# Substitutions in a minibinder against a Roadblock/LC7 domain protein

The target is a Roadblock/LC7 domain-containing protein from Nitrososphaerota.

Target sequence: MNKELWAKTITIHRKKCEKILSISNEIRYVGAFNEYGRTISGKIKSGVKPIFSSNAVREEFFAIASLMKLREKSAKALGDVDFITINHNKIIILLFYKNRITYYITISPKTKLNSILINKIKKLIIQE

Starting binder sequence: MSNEELKRLARENKDKLSEEDKERMRDYLREFVKAFPGFPYVGVDKDGNMVFASDKEEAEIIKKEENYPVFEF

Structure prediction before any mutation:
Amino acid sequence: MNKELWAKTITIHRKKCEKILSISNEIRYVGAFNEYGRTISGKIKSGVKPIFSSNAVREEFFAIASLMKLREKSAKALGDVDFITINHNKIIILLFYKNRITYYITISPKTKLNSILINKIKKLIIQE
Amino acid sequence: MSNEELKRLARENKDKLSEEDKERMRDYLREFVKAFPGFPYVGVDKDGNMVFASDKEEAEIIKKEENYPVFEF
Repeated sequence: MNKELWAKTITIHRKKCEKILSISNEIRYVGAFNEYGRTISGKIKSGVKPIFSSNAVREEFFAIASLMKLREKSAKALGDVDFITINHNKIIILLFYKNRITYYITISPKTKLNSILINKIKKLIIQE
Repeated sequence: MSNEELKRLARENKDKLSEEDKERMRDYLREFVKAFPGFPYVGVDKDGNMVFASDKEEAEIIKKEENYPVFEF
């Protein structure tokens, strides 16, 4: 991928992360990472503190990227992955997957997850 | 420093920030940079949100297009 195309790709994902973060005050972090678990773009909501160490983040994103590859292998039988939620007592993690890119979104556990919120995020990810 | 003070400083003209204030902001941001290895550039928007960049070219684009401070680590 040439330098100009890569810069445009990063800017696209940066803008999407910005828009997703703005959907709700309850969204704490939005990031996009590639099929190797390497972050392309990320934005942290004001006042939010990191939960993980740098090593934990690397391990987490690599593991999720590996899971998405595994889900992709089953897509002929099961269809494409829609979204995944991981619900902890202190955080909700939403995962979206398209074109070998994972969007990793953390949300306050107080948030009522509903189809409206999920569909808003999907629409932003799909936009070119 | 507090999150409210970070937001106040981020709204000021970046050229008017004292070196002391820049250093205080950098110290606040340091723990966030540790959580995102490979992203030594951190911008702070007017609402106090933190934007991470991996290289100098992206950081300069953020500085110019968004007109808010960006710190290198």

All structures and outcomes here are computed rather than measured, with each effect judged by comparing predicted interfaces.

## N3L

Problem: What does N3L, in the binder's first helix, do?

Solution: It is predicted to be neutral and is not kept. Binder N3 hydrogen-bonds to target S46 and the backbone of G47. Leucine cannot make those bonds but rests against both residues, which apparently serves as well.

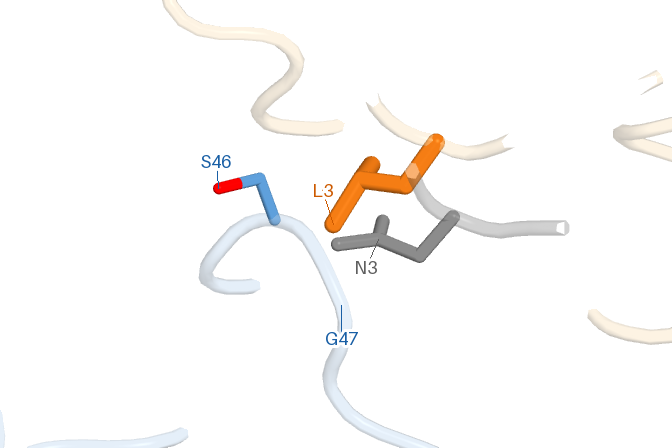
N3L beside target S46 and G47, with the old side chain gray, the new one orange and target residues blue. Throughout, dashed lines are the polar contacts of just the one model drawn; the text counts only contacts that most of the models share.

## N3E/F32Y

Problem: How does the binder fare with N3E plus F32Y in its second helix?

Solution: The mutant scores about level with the parent sequence, which stays unchanged. Glutamate preserves the asparagine's hydrogen bonds. Binder F32 lies against target K49 and P50, whereas tyrosine meets target I44, V48 and P50 and hydrogen-bonds to the V48 backbone. These extra contacts bring no net gain.

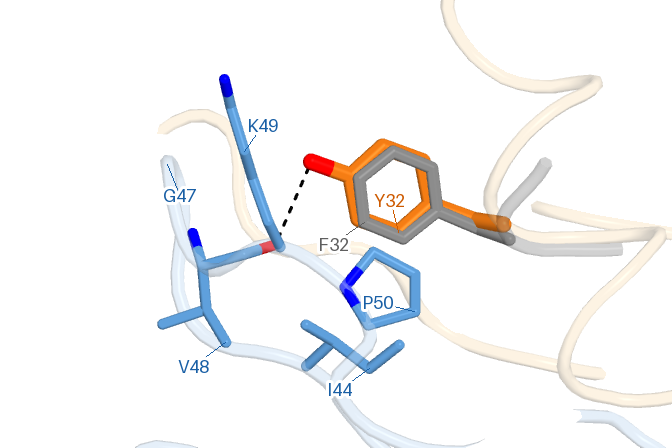
F32Y with target I44, V48, K49 and P50.

## R26K/F32Y

Problem: What happens when R26K and F32Y are combined in the second helix?

Solution: The modelled interface improves greatly, and this mutant becomes the parent sequence. Binder Y32 again reaches target I44 and V48 and bonds to the V48 backbone, this time retaining K49 alongside P50. Binder N49 also gains contact with target K45. Neither arginine nor lysine at position 26 touches the target steadily, so the contacts do little to explain why this pair differs so much from N3E/F32Y, and neither substitution can take sole credit.

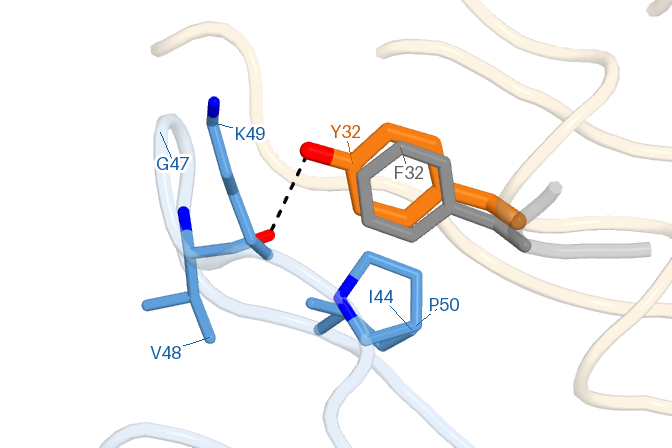
F32Y in the R26K/F32Y mutant, near target I44, V48, K49 and P50.

## I62E

Problem: How does I62E, in the third helix, affect the design?

Solution: It scores far below the parent sequence and is dropped. Binder I62 sits against target R14, and glutamate keeps that contact while adding a salt bridge. Binder N49, however, loses target K45. The new charge pair may not repay the cost of stripping water from a carboxylate at a formerly hydrophobic position.

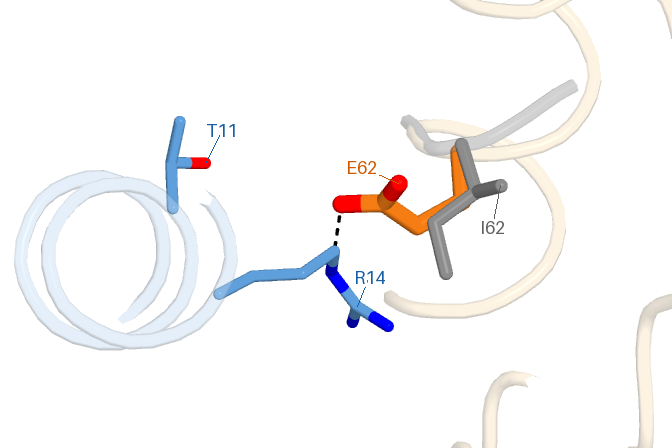
I62E beside target T11 and R14.

## A35W

Problem: What comes of A35W in the second helix?

Solution: The modelled interface is about as good as before, so alanine stays. Binder A35 touches target P50. Tryptophan extends to target F52 and V57 and hydrogen-bonds to the backbone of that phenylalanine, but the wider footprint yields no advantage.

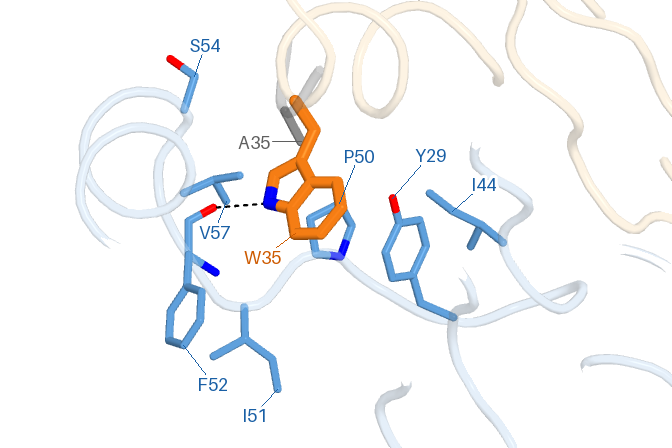
A35W with target residues including P50, F52 and V57.

## N3S

Problem: Does shortening a first-helix side chain with N3S matter?

Solution: The substitution is predicted to be neutral and is left behind. Serine only grazes target S46 and G47, giving up the asparagine's hydrogen bonds, and binder D47 loses its backbone bond to target S46. As with leucine, the bonds from position 3 appear dispensable.

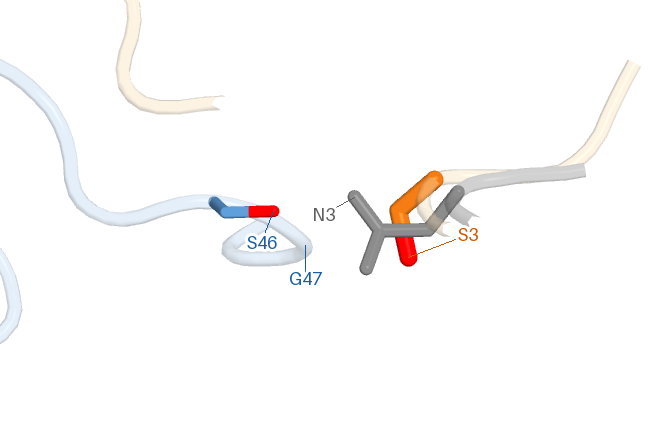
N3S next to target S46 and G47.

## F52D

Problem: What is the effect of F52D in the binder's second strand?

Solution: By the model, this mutant is far less likely to bind, and it is discarded. Binder F52 pairs its backbone with target G42 and lays its ring on target I44. Aspartate keeps the pairing and adds a bond to G42, but leaves I44. Binder Y32 also loses its bond to target V48. Hydrophobic cover here probably matters more than the polar contacts gained.

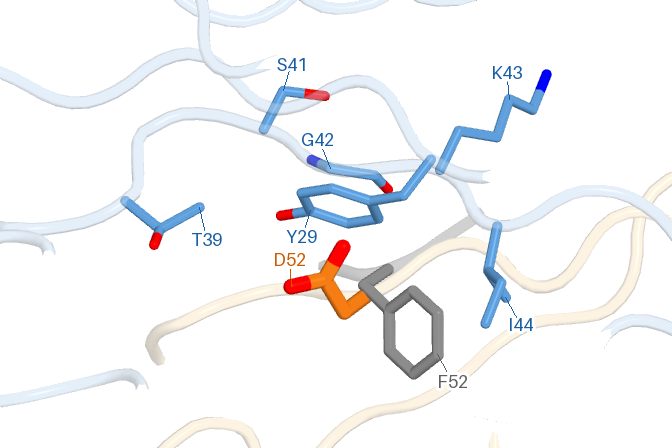
F52D among target residues including G42, K43 and I44.

## I61K

Problem: How does I61K, in the third helix, compare with the parent sequence?

Solution: It scores above it and is carried forward. Binder I61 only brushes target A7, T11 and R14, while lysine hydrogen-bonds to T11. Binder E58 gains a bond to the same threonine, and binder F39 picks up target I40. A long, flexible side chain with a polar tip seems to suit this face of the target's helix.

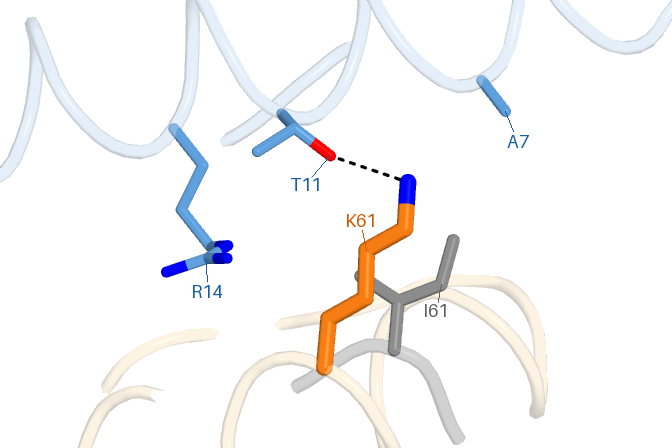
I61K facing target A7, T11 and R14.

## Y28Q

Problem: What follows from Y28Q in the second helix?

Solution: The modelled interface deteriorates, so tyrosine is retained. Binder Y28 makes only glancing contact with target G47, and glutamine has no steady partner on the target. Binder N3 also stops resting against G47. The ring may help hold this part of the binder in place despite touching so little.

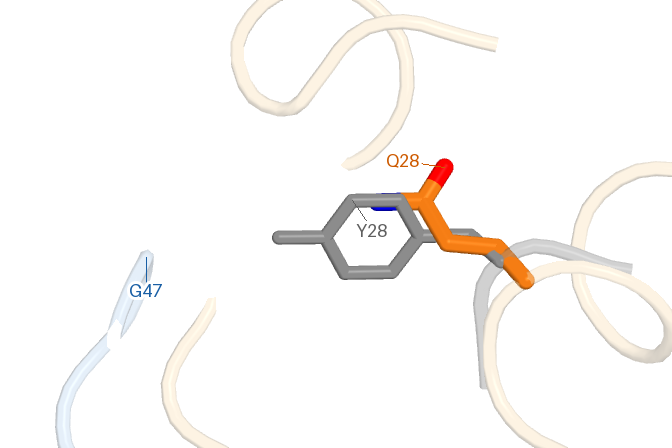
Y28Q near target G47.

## L6F

Problem: What does the first-helix substitution L6F bring?

Solution: It is predicted to be beneficial and joins the parent sequence. Leucine has no lasting target contact, and phenylalanine just reaches target S46. Around it, binder K7 settles against S46 and binder G48 replaces D47 in bonding to that serine, while binder N3 and N49 each give up a contact. The benefit may be indirect, with the larger ring adjusting how its neighbours meet the target's loop.

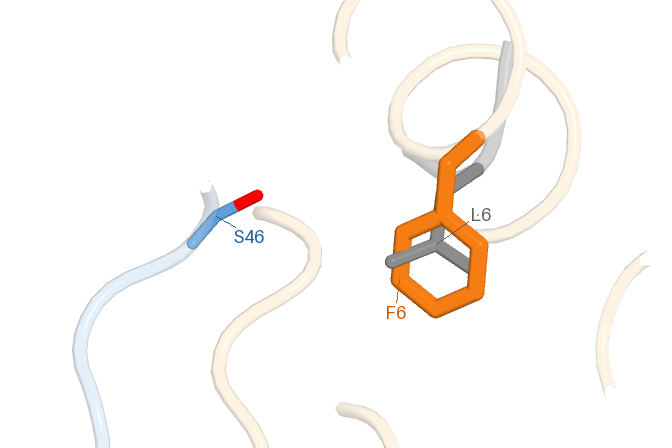
L6F beside target S46.

## M50Y

Problem: How does the second strand respond to M50Y?

Solution: The mutant scores below the parent sequence and is set aside. Binder M50 pairs backbone to backbone with target I44 and leans on it. Tyrosine preserves both interactions, touches target S46 and bonds to the backbone of G47. These contacts do not explain the decline, though a rigid ring may fit less comfortably than flexible methionine.

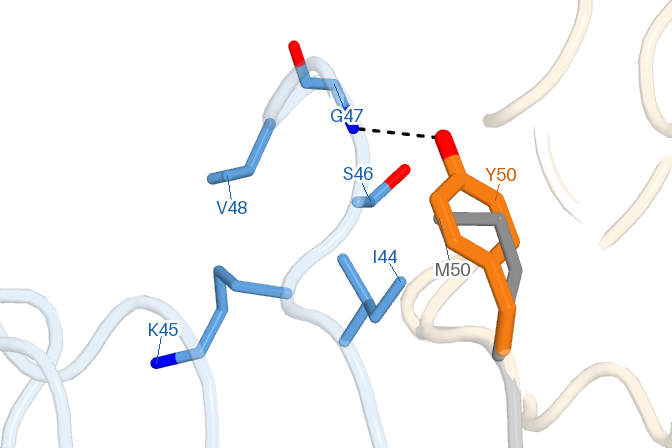
M50Y along target I44 to V48.

## K61W

Problem: What changes with K61W in the third helix?

Solution: The modelled interface deteriorates sharply, so lysine stays. Tryptophan merely skims target T11 and R14, losing the lysine's hydrogen bond to T11. Binder E58 also loses its bond to T11 and its packing against both residues. Together with I61K, this suggests that the site favors a flexible polar group over hydrophobic bulk.

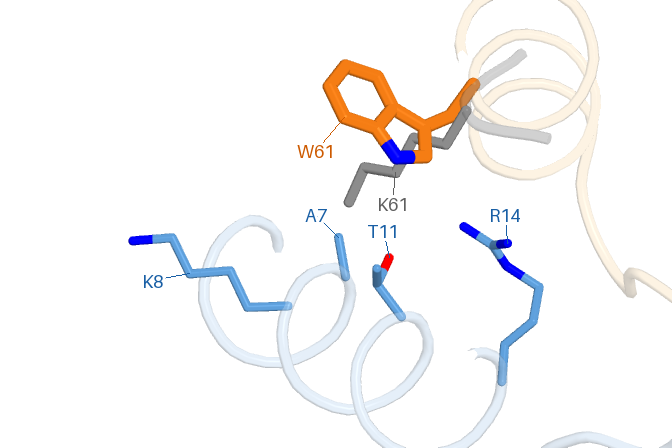
K61W with target A7, K8, T11 and R14.

## E31R/F36Y

Problem: What results from E31R in the second helix together with F36Y in the following loop?

Solution: The pair is predicted to be deleterious and is not adopted. Binder E31 forms a salt bridge with target K49, which arginine exchanges for contact with target P50. Binder F36 lies against target Y29 and I44, while tyrosine hydrogen-bonds to Y29 and leaves I44. Binder A35 also loses target P50. The charge reversal, the added hydroxyl or both could be responsible.

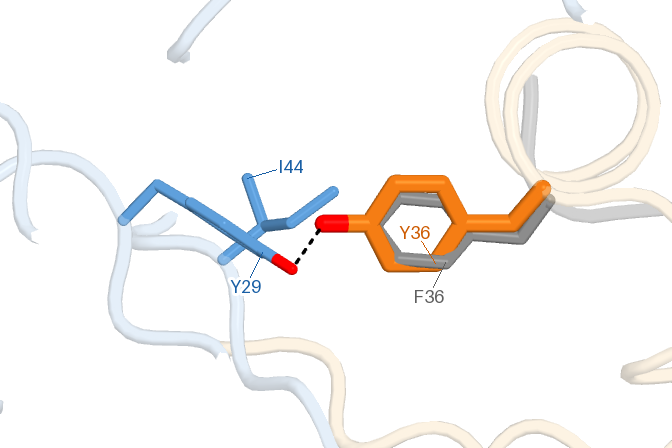
F36Y beside target Y29 and I44.

## D21E

Problem: Where does D21E, in the second helix, leave the design?

Solution: It scores about the same, and the parent sequence stands. Neither residue has a steady target contact, and the charge is conserved, so the interface presumably feels little difference.

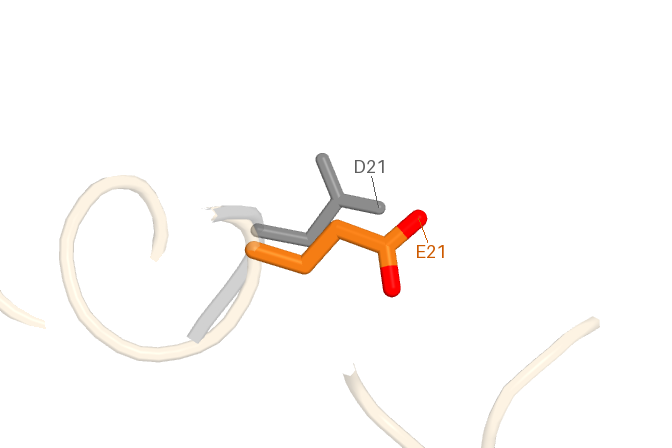
D21E, with no target residue near enough to draw.

## M50E

Problem: How does M50E, in the second strand, turn out?

Solution: The model makes this mutant much less likely to bind, and methionine is kept. No reliable bound arrangement emerges, so the glutamate's contacts cannot be described. Methionine covers target I44, and placing a charge against that hydrophobic side chain, beside the paired backbones, is plausibly costly.

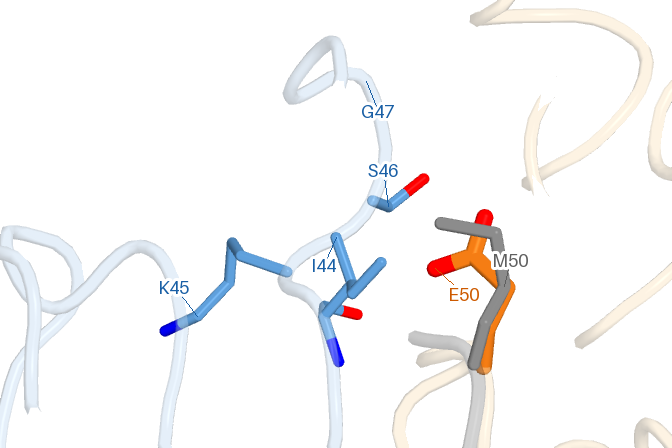
M50E laid onto the parent sequence's pose, with target I44, K45, S46 and G47.

## F36L

Problem: What does F36L do in the loop after the second helix?

Solution: It is predicted to be neutral and is not taken up. Leucine loses the ring's contact with target Y29 and scarcely reaches I44, while binder E31 gains target P50. An aromatic ring therefore seems optional at binder position 36.

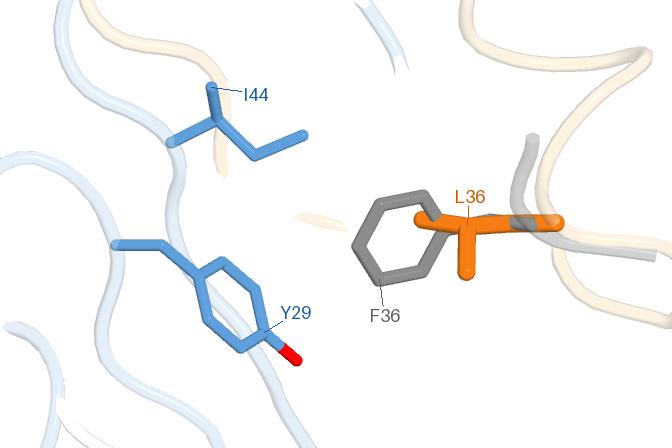
F36L near target Y29 and I44.

## Y32F/I62L

Problem: What happens with Y32F in the second helix and I62L in the third?

Solution: By the model, the mutant is about as likely to bind as the parent sequence, which is retained. Phenylalanine keeps target P50 but loses I44, V48 and the backbone hydrogen bond. Leucine rests on target R14 as isoleucine does, although binder E65 loses its salt bridges to target R14 and K15. Unless I62L compensates for its removal, the tyrosine hydroxyl appears to add little in this setting.

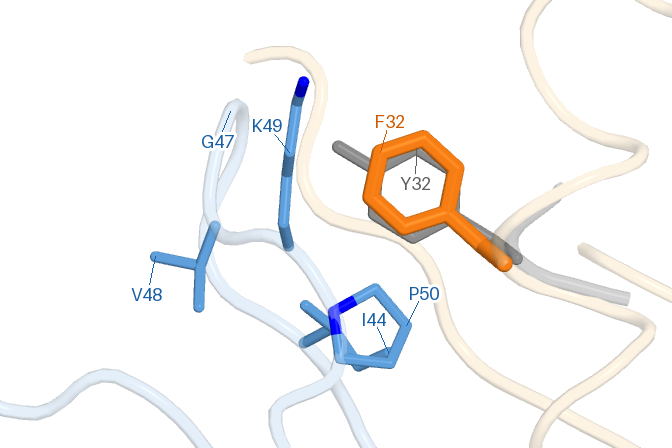
Y32F with target I44, V48, K49 and P50.

## The final design and what the target wants

The best design carries L6F/R26K/F32Y/I61K. It scores far above the starting sequence, and its interface is predicted with confidence.

Final binder sequence: MSNEEFKRLARENKDKLSEEDKERMKDYLREYVKAFPGFPYVGVDKDGNMVFASDKEEAEKIKKEENYPVFEF

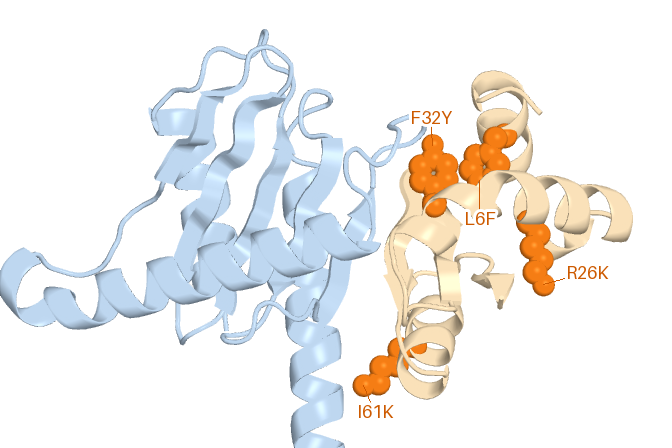
The final complex, with the target pale blue, the binder pale orange and side chains that differ from the start as orange spheres.

The predictions favor a binder strand that pairs with the backbone of target G42 and I44 and covers I44 with hydrophobic side chains. Binder M50 and F52 fill this role. An acidic residue at either position is strongly disfavored, and tyrosine at 50 also falls short of methionine.

Against the target's helix, the model prefers lysine at binder position 61, hydrogen-bonding to target T11 alongside binder E58, over isoleucine or tryptophan. Position 62 appears to need an aliphatic side chain against target R14, and glutamate is best avoided there despite its salt bridge.

Near the target's S46 to P50 loop, the predictions favor aromatic residues at binder positions 6 and 28, even though both touch it only lightly. Binder Y32 is favored together with K26, with their separate contributions unresolved, while E31R/F36Y is disfavored as a pair. Binder positions 3, 21 and 35 tolerate the substitutions tried, and 36 accepts leucine. Added contacts alone do not reliably improve the modelled interface.